Scientist: A phenylalanine in a loop of nuclear receptor 2C2-associated protein, our target, meets two helices of a 63-residue minibinder.

The target sequence is: MSASILKSLANYRVSSVLNRDVKQFGKKFLLDGDDETCWNSDQGSPQWVLLEFSKQVVIEELHIQFQGGFAGKECHVQVASIESDEFTELTKIFPEDSNKLQVFTLTPAPPVSKLRIVFTSSTDFYGRITIYKLDVIGRTGSHD

The starting binder is: MGNRPGFLREPATFSPTVKRLMGSGLASVLRSSEEADTPEGIADFRKSLLFAQKLAKLAKAKE

The two are predicted to dock like this:
């Protein structure tokens, strides 16, 4: 059974935070498990989230809950291996403009250590992205 | 879209910052209100409204 691999997360970054107000809209709210807190990007496109894992992982699903009106419209799911500085596109996803927790099954990929989700467009006129929850489902390999 | 709320009918009276909120956040509130016939729809509407209020408060603080 696949499970959340966020426990293997070593670092993560976001493209921007609305008004640089990290206390209200910062990246920590993507992963804190609280349905009422959110990351809210600044205006402009593209916006992105970058996840770096401490070991190689196999990514199988993305679970994303947006705020309707501020959802990704065309999103590029990109990955990089531990041995490469180059991101390659795994797939594109096209979320619904809603508050539902949405599940995206991804194209099978080799083990990777980095995942970047690039929101090239948003349902917001000004390109903003608002995410209440982000989870990554997959498997971790053994590392000695 | 006949009986829209008054602030939807008069966007020219809002500051540029508030107009940005009206363009995206209000559409979400209206869409979720149309789906508010179920417990899930009501929860979605409430969440969208609270977020729009948060943005409105932020917009007023910048004025």
């Amino acid at each position: 059974m696949s499970a959340s691999i966020l426990k293997s997360l070593a670092n993560y970054r976001v493209s921007s935070v609305l008004n640089r107000d990290v206390k209200q809209f910062g990246k920590k709210f993507l992963l804190d498990g609280d349905d009422e807190t959110c990351w809210n990007s600044d205006q402009g496109s593209p916006q992105w989230v970058l996840l770096e894992f401490s070991k190689q992982v196999v990514i199988e699903e993305l679970h994303i809950q947006f705020q309707g009106g501020f959802a990704g419209k065309e999103c590029h799911v990109q990955v990089a291996s531990i041995e490469s500085d180059e991101f390659t596109e795994l797939t594109k996803i096209f979320p619904e403009d809603s508050n539902k927790l949405q599940v995206f099954t991804l194209t099978p990929a080799p083990p990777v250590s980095k995942l970047r989700i690039v929101f090239t467009s948003s349902t917001d006129f000004y390109g903003r992205i608002t995410i209440y929850k982000l989870d990554v489902i997959g498997r971790t390999g053994s590392h000695d | 879209m006949g009986n829209r709320p008054g602030f939807l009918r008069e966007p020219a009276t809002f500051s540029p910052t508030v107009k940005r909120l009206m363009g995206s956040g209000l559409a979400s509130v209206l869409r979720s209100s149309e789906e508010a016939d179920t417990p899930e729809g009501i929860a979605d509407f409430r969440k969208s409204l609270l977020f729009a209020q948060k943005l409105a408060k932020l917009a007023k603080a910048k004025e």

Colleague: That is target F70, touched by binder S24 on helix 2 and by F51 and L55 on helix 3. All structures and outcomes here are computed predictions, plausible but not verified by measurement. Each mutant is compared with its parent, the best design so far.

Scientist: Is R20I with F51K expected to enhance or reduce affinity?

Colleague: It is expected to reduce it. In the parent, binder R20 touches target Y126 and R128, while binder F51 rests against target C38, Q67, F70 and T130. The mutant cannot be placed reliably. A charge may suit the ring's site poorly, but either substitution could be responsible.

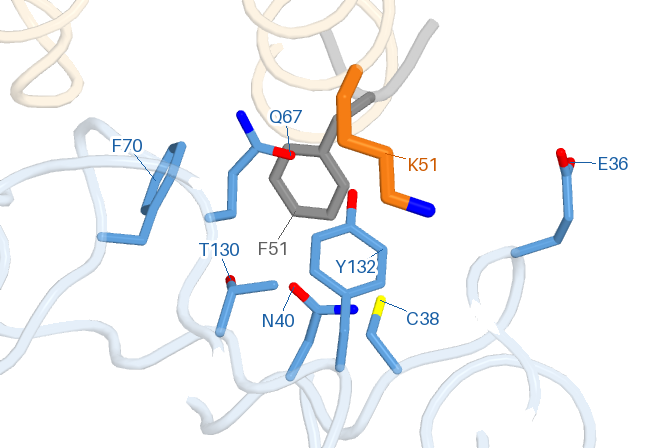
F51K beside target C38, Q67, F70 and T130, with the old side chain gray, the new one orange and target residues blue. Each close-up shows one of several predicted models, with close polar atoms joined by dashes; a bond that most other predictions lack is treated as absent in the text.

Scientist: Does binding rise after F51I and K54V?

Colleague: No, predicted binding falls. These replace the ring at binder position 51 and the lysine lying against target Q24 and F25. No dependable pose emerges, though the shorter, branched side chains may simply lack reach.

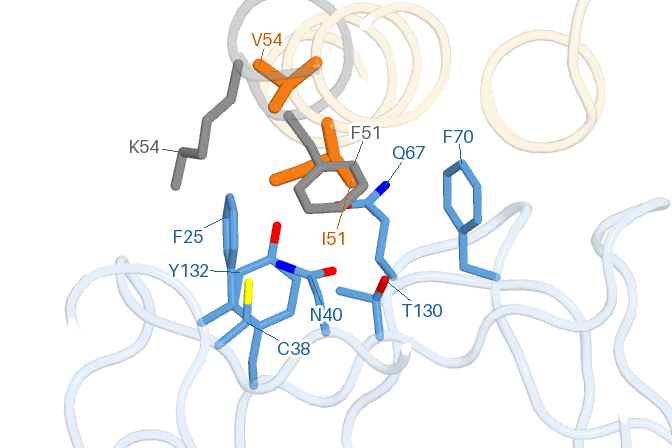
F51I and K54V near target F25, C38, Q67 and F70.

Scientist: What does S28Y do to complex formation?

Colleague: Complex formation is predicted to be strongly favoured, and this mutant becomes the parent. The helix 2 serine hydrogen-bonds to target Q67 and the G68 backbone. Tyrosine instead covers target G68, D97, S98 and N99 and bonds to the N99 backbone. Its broad ring probably fills space that serine leaves empty.

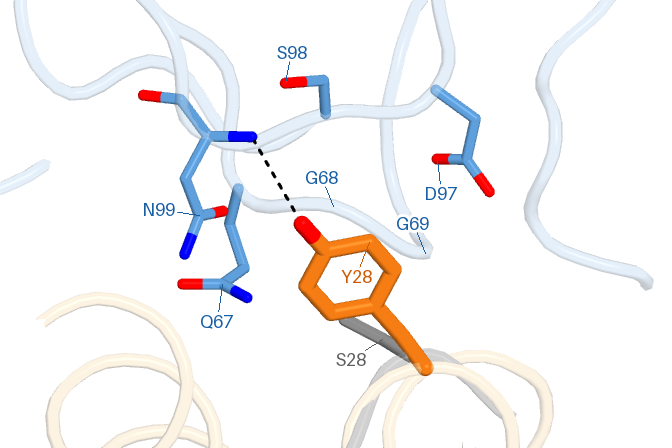
S28Y among target Q67, G68, D97, S98 and N99.

Scientist: Could S24V give the binder a tighter hold?

Colleague: No, a much looser hold is predicted. Binder S24 sits against target G69 and hydrogen-bonds to the backbone of target T123 and F125. Valine is bulkier and has no hydroxyl, which may explain the loss, although the mutant's placement is uncertain.

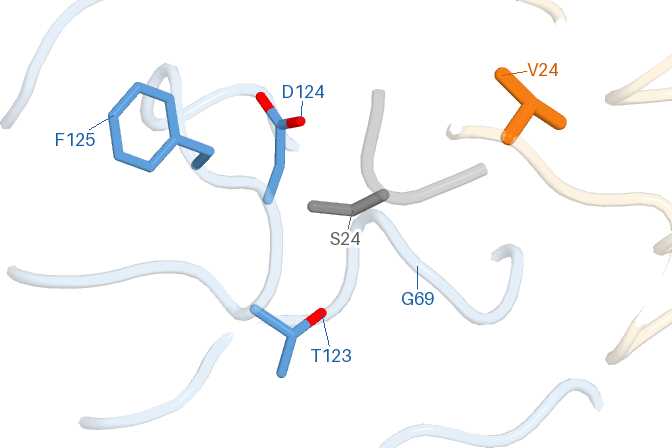
S24V laid onto the parent's pose, with target G69, T123, D124 and F125.

Scientist: Should we expect L50R to enhance affinity or reduce it?

Colleague: It is expected to enhance it, and it is carried forward. The helix 3 leucine has no lasting target contact, whereas arginine forms a salt bridge with target E36. Binder K47 also gains a bridge to that glutamate, so charge pairing is the likely benefit.

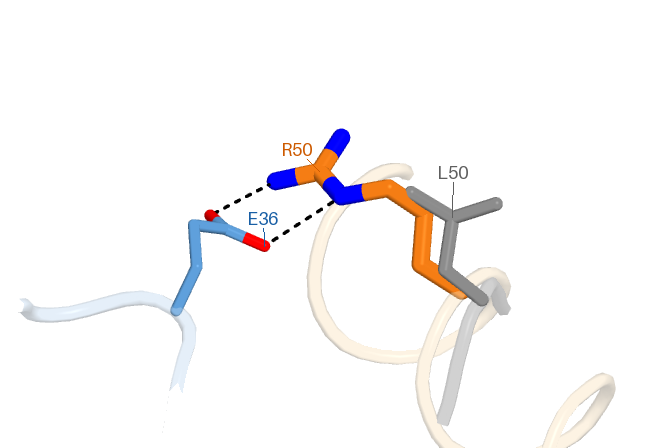
L50R beside target E36.

Scientist: Tell me whether binding rises after K47T and F51S.

Colleague: No, it is predicted to fall. Binder T47 still touches target Y132 but lacks lysine's bonds to target E36 and the D35 backbone. Of the phenylalanine's partners, binder S51 keeps only target Q67. Binder R50 loses its salt bridge too, so both packing and charge pairing suffer.

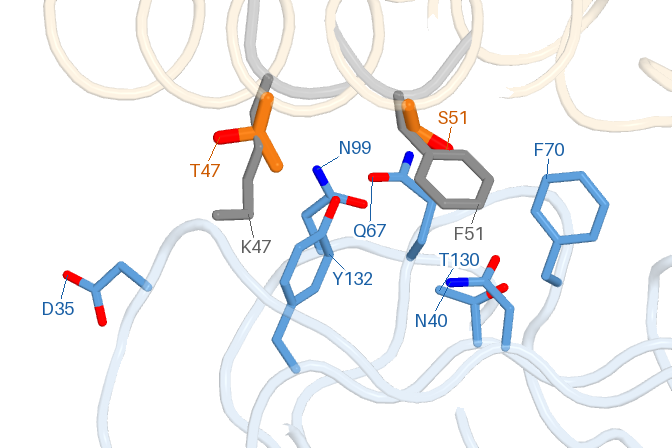
F51S and K47T near target D35, Q67, F70 and Y132.

Scientist: Predict how D44K affects complex formation.

Colleague: It is predicted to be strongly disfavoured. Binder D44, on helix 3, hydrogen-bonds to target N99, whereas lysine merely touches it. The bridge from binder K47 to target E36 also goes. A long, positive side chain may fit this spot badly.

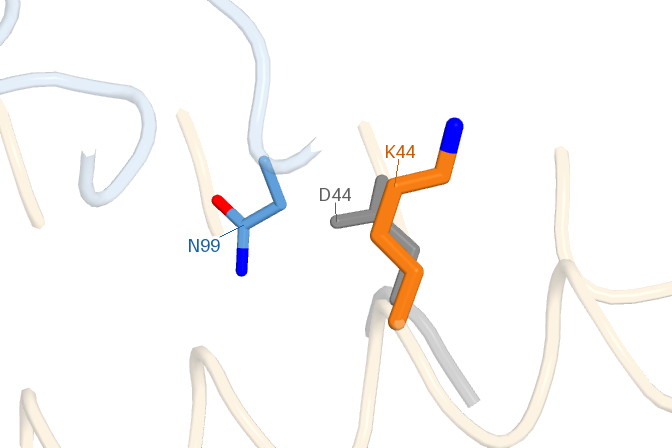
D44K beside target N99.

Scientist: Could D44V with K47W tighten the hold?

Colleague: No, the modelled hold is far looser, with no trustworthy pose. Valine lacks the carboxylate facing target N99, and tryptophan puts a bulky, neutral ring where lysine reaches target D35 and E36. This mutant cannot separate the two effects.

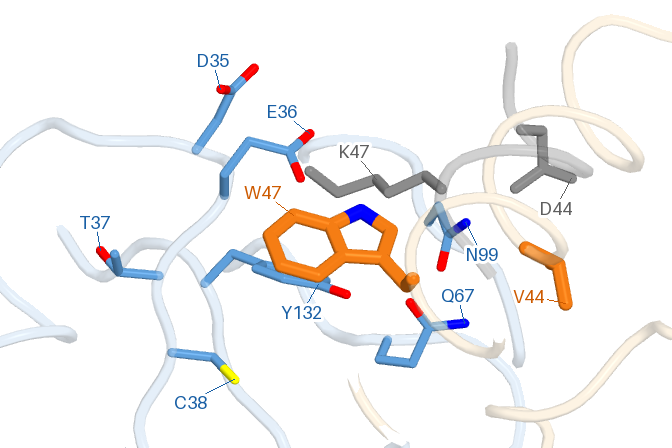
K47W and D44V laid onto the parent's pose, with target D35, E36, N99 and Y132.

Scientist: Is A59L expected to be affinity-enhancing or affinity-reducing?

Colleague: It is expected to be neither, so the parent stays. Neither side chain at this helix 3 position makes sustained contact with the target, and the extra bulk apparently adds little.

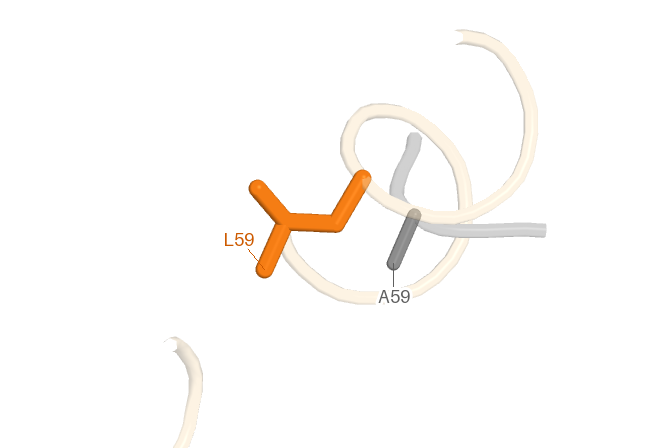
A59L, with no target residue near enough to draw.

Scientist: Does binding rise with M22R?

Colleague: No, computed binding falls sharply. The helix 2 methionine only grazes target F70 and R128, and arginine finds no steady partner. However, binder R20, L21 and S24 lose contacts with target Y126, R128 and T123, respectively. Methionine may help position this stretch of helix.

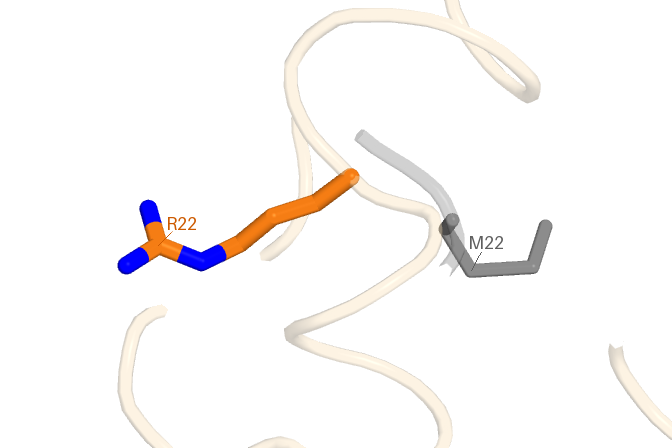
M22R, with the parent laid onto the mutant's pose and no target residue near enough to draw.

Scientist: How does complex formation fare with R31N?

Colleague: It is predicted to be disfavoured. Binder R31, on helix 2, forms a salt bridge with target D97. Asparagine, shorter and uncharged, keeps no regular contact, which probably accounts for the drop.

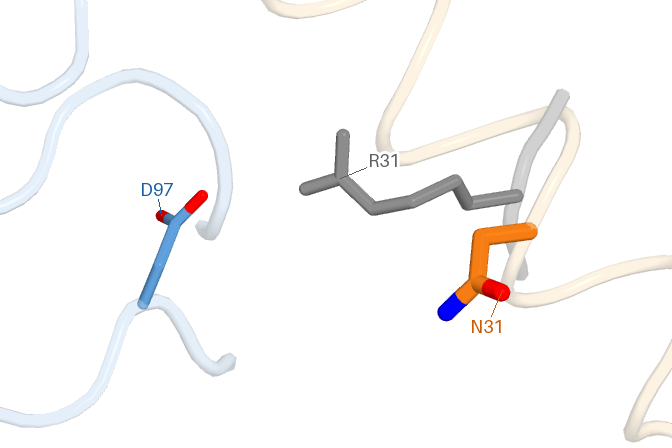
R31N beside target D97.

Scientist: Could D44Q give a tighter hold?

Colleague: No, a looser one is predicted. Glutamine touches target N99 without aspartate's hydrogen bonds, and binder Y28 loses contact with target G69. As with lysine, the side chain may be too long for this position.

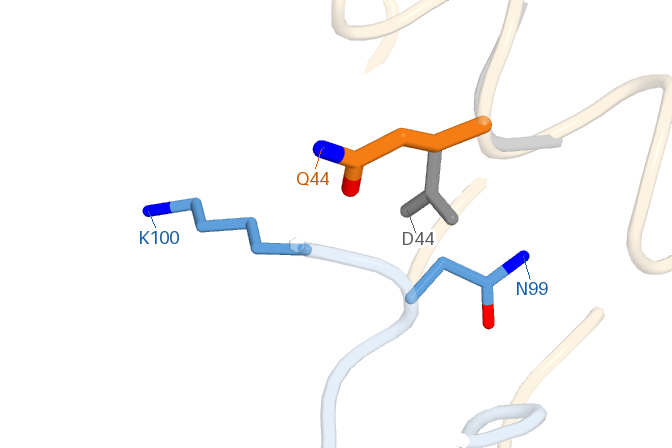
D44Q near target N99 and K100.

Scientist: Are G25A and L58A together expected to enhance or reduce affinity?

Colleague: They are expected to enhance it, and both join the parent. Binder G25 only brushes target G69 and F70, while alanine settles against F70 and generally stabilises helices. Binder A58 retains leucine's contact with target F25. Binder S24 now touches target F70 and trades its bonds to the target backbone for one to D124. Neither substitution can take sole credit.

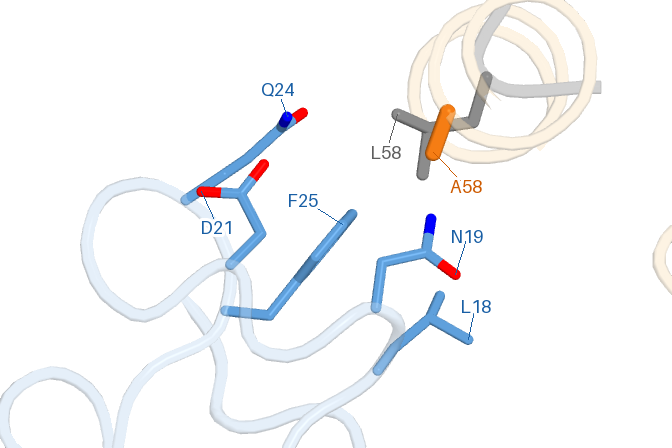
L58A near target L18, N19, Q24 and F25.

Scientist: Determine whether binding rises after L21Q and D44V.

Colleague: Yes, predicted binding rises, and both are kept. Binder position 21 retains its backbone hydrogen bond with target R128. Binder V44 lies against target N99 without a hydrogen bond, so aspartate is dispensable here. Binder L55 gains contact with target F70, and binder A58 with target N19, though binder K47 loses its salt bridge. These exchanges do not clearly explain the gain.

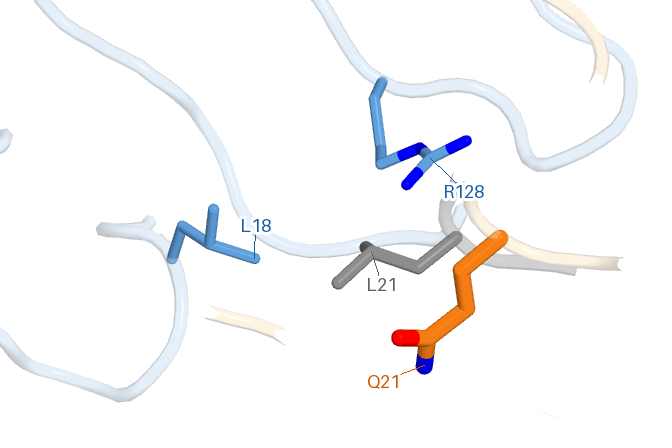
L21Q near target L18 and R128.

Scientist: What is the outcome of Q21L with S33Y for complex formation?

Colleague: It is predicted to be about unaffected, so neither is kept. Leucine adds contact with target Y126 and preserves the backbone bond with target R128. Binder position 33 has no consistent target partner as either serine or tyrosine.

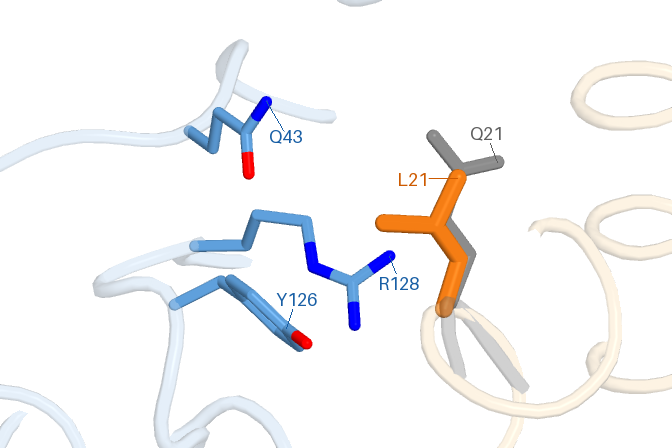
Q21L near target Q43, Y126 and R128.

Scientist: Might R20E with A27S tighten the hold?

Colleague: No, the predicted hold is much looser. Binder E20 actually touches target Y126 more than arginine does, and binder position 27 stays off the interface, so the contacts do not explain it. Repulsion between the glutamate and nearby target R128 is one possibility.

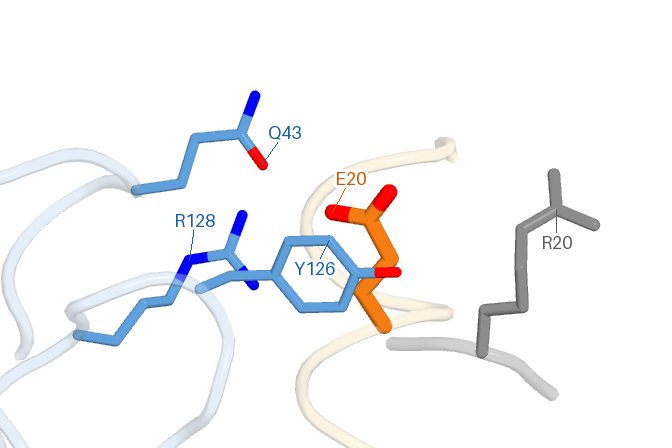
R20E near target Q43, Y126 and R128.

Scientist: Is Q21L with S24A expected to raise or lower affinity?

Colleague: It is expected to lower it greatly. Binder L21 now lies against target L18, F70 and R128 but lacks the backbone bond. Binder A24 keeps target F70 while losing G69 and the hydrogen bond to D124. Since leucine is tolerated in other mutants, the missing hydroxyl is the likelier cause.

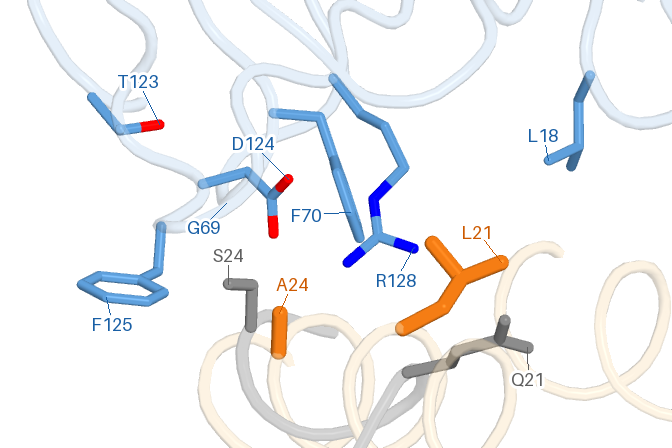
S24A and Q21L among target L18, G69, F70, D124 and R128.

Scientist: Does binding rise when S24A comes with F51S?

Colleague: No, it falls steeply in the prediction, and the binder shifts position. Binder A24 again loses target D124. Binder S51 hydrogen-bonds to target Y132, apparently a poor exchange for a ring touching target C38, N40, Q67, F70 and T130.

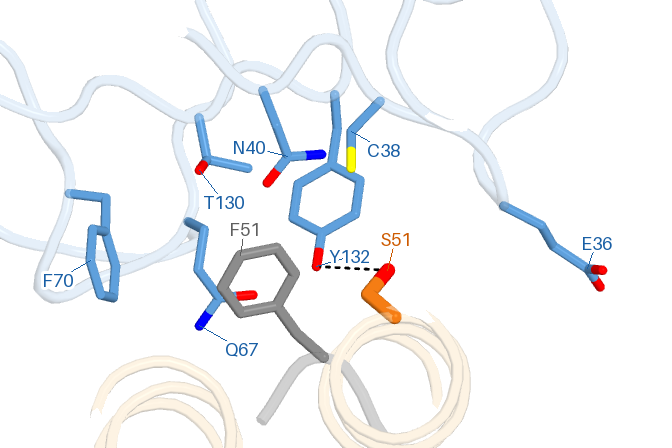
F51S among target C38, N40, Q67, F70, T130 and Y132.

Scientist: Predict the effect of P11F and Q21L on complex formation.

Colleague: It is predicted to be favoured, and both are carried forward. Binder L21 adds packing against target Y126 while keeping the backbone bond with target R128, and binder K54 picks up target Q24. Binder position 11, on helix 1, has no stable target contact before or after. Any effect from it is presumably indirect, and the credit cannot be divided.

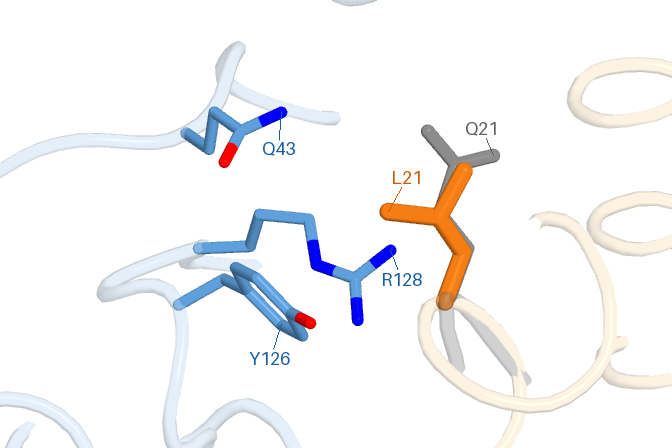
Q21L beside target Q43, Y126 and R128.

Scientist: Which design is best overall?

Colleague: The one carrying P11F, G25A, S28Y, D44V, L50R and L58A. It is predicted to bind far better than the start, with a confidently modelled interface.

Its sequence is: MGNRPGFLREFATFSPTVKRLMGSALAYVLRSSEEADTPEGIAVFRKSLRFAQKLAKAAKAKE

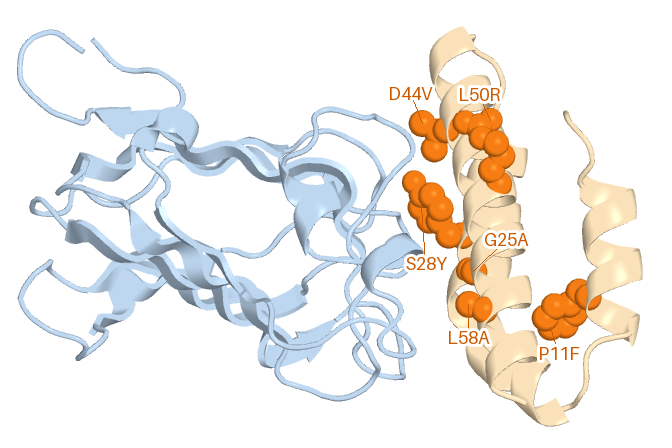
The whole final complex, with the target pale blue, the binder pale orange and side chains that differ from the start as orange spheres.

Scientist: So what does this target want from a binder?

Colleague: The predictions favour close packing around target F70, supplied by an aromatic F51 together with binder S24, A25 and L55. Binder position 24 does best as a small hydrogen-bonding serine near target D124, and position 28 as a tyrosine spanning target G68, S98 and N99.

Around that core, they favour long, positive side chains: binder R31 for target D97, binder R50 for target E36, and probably binder K47 near target D35. A compact residue appears to suit binder position 44, and alanine suffices at 58, although V44 and A58 are only seen in paired substitutions.

They argue against replacing binder S24 or F51, putting lysine or glutamine at 44, or swapping M22 for arginine despite its slight contact. With less certainty, they also discourage an acidic residue at binder position 20, near target R128.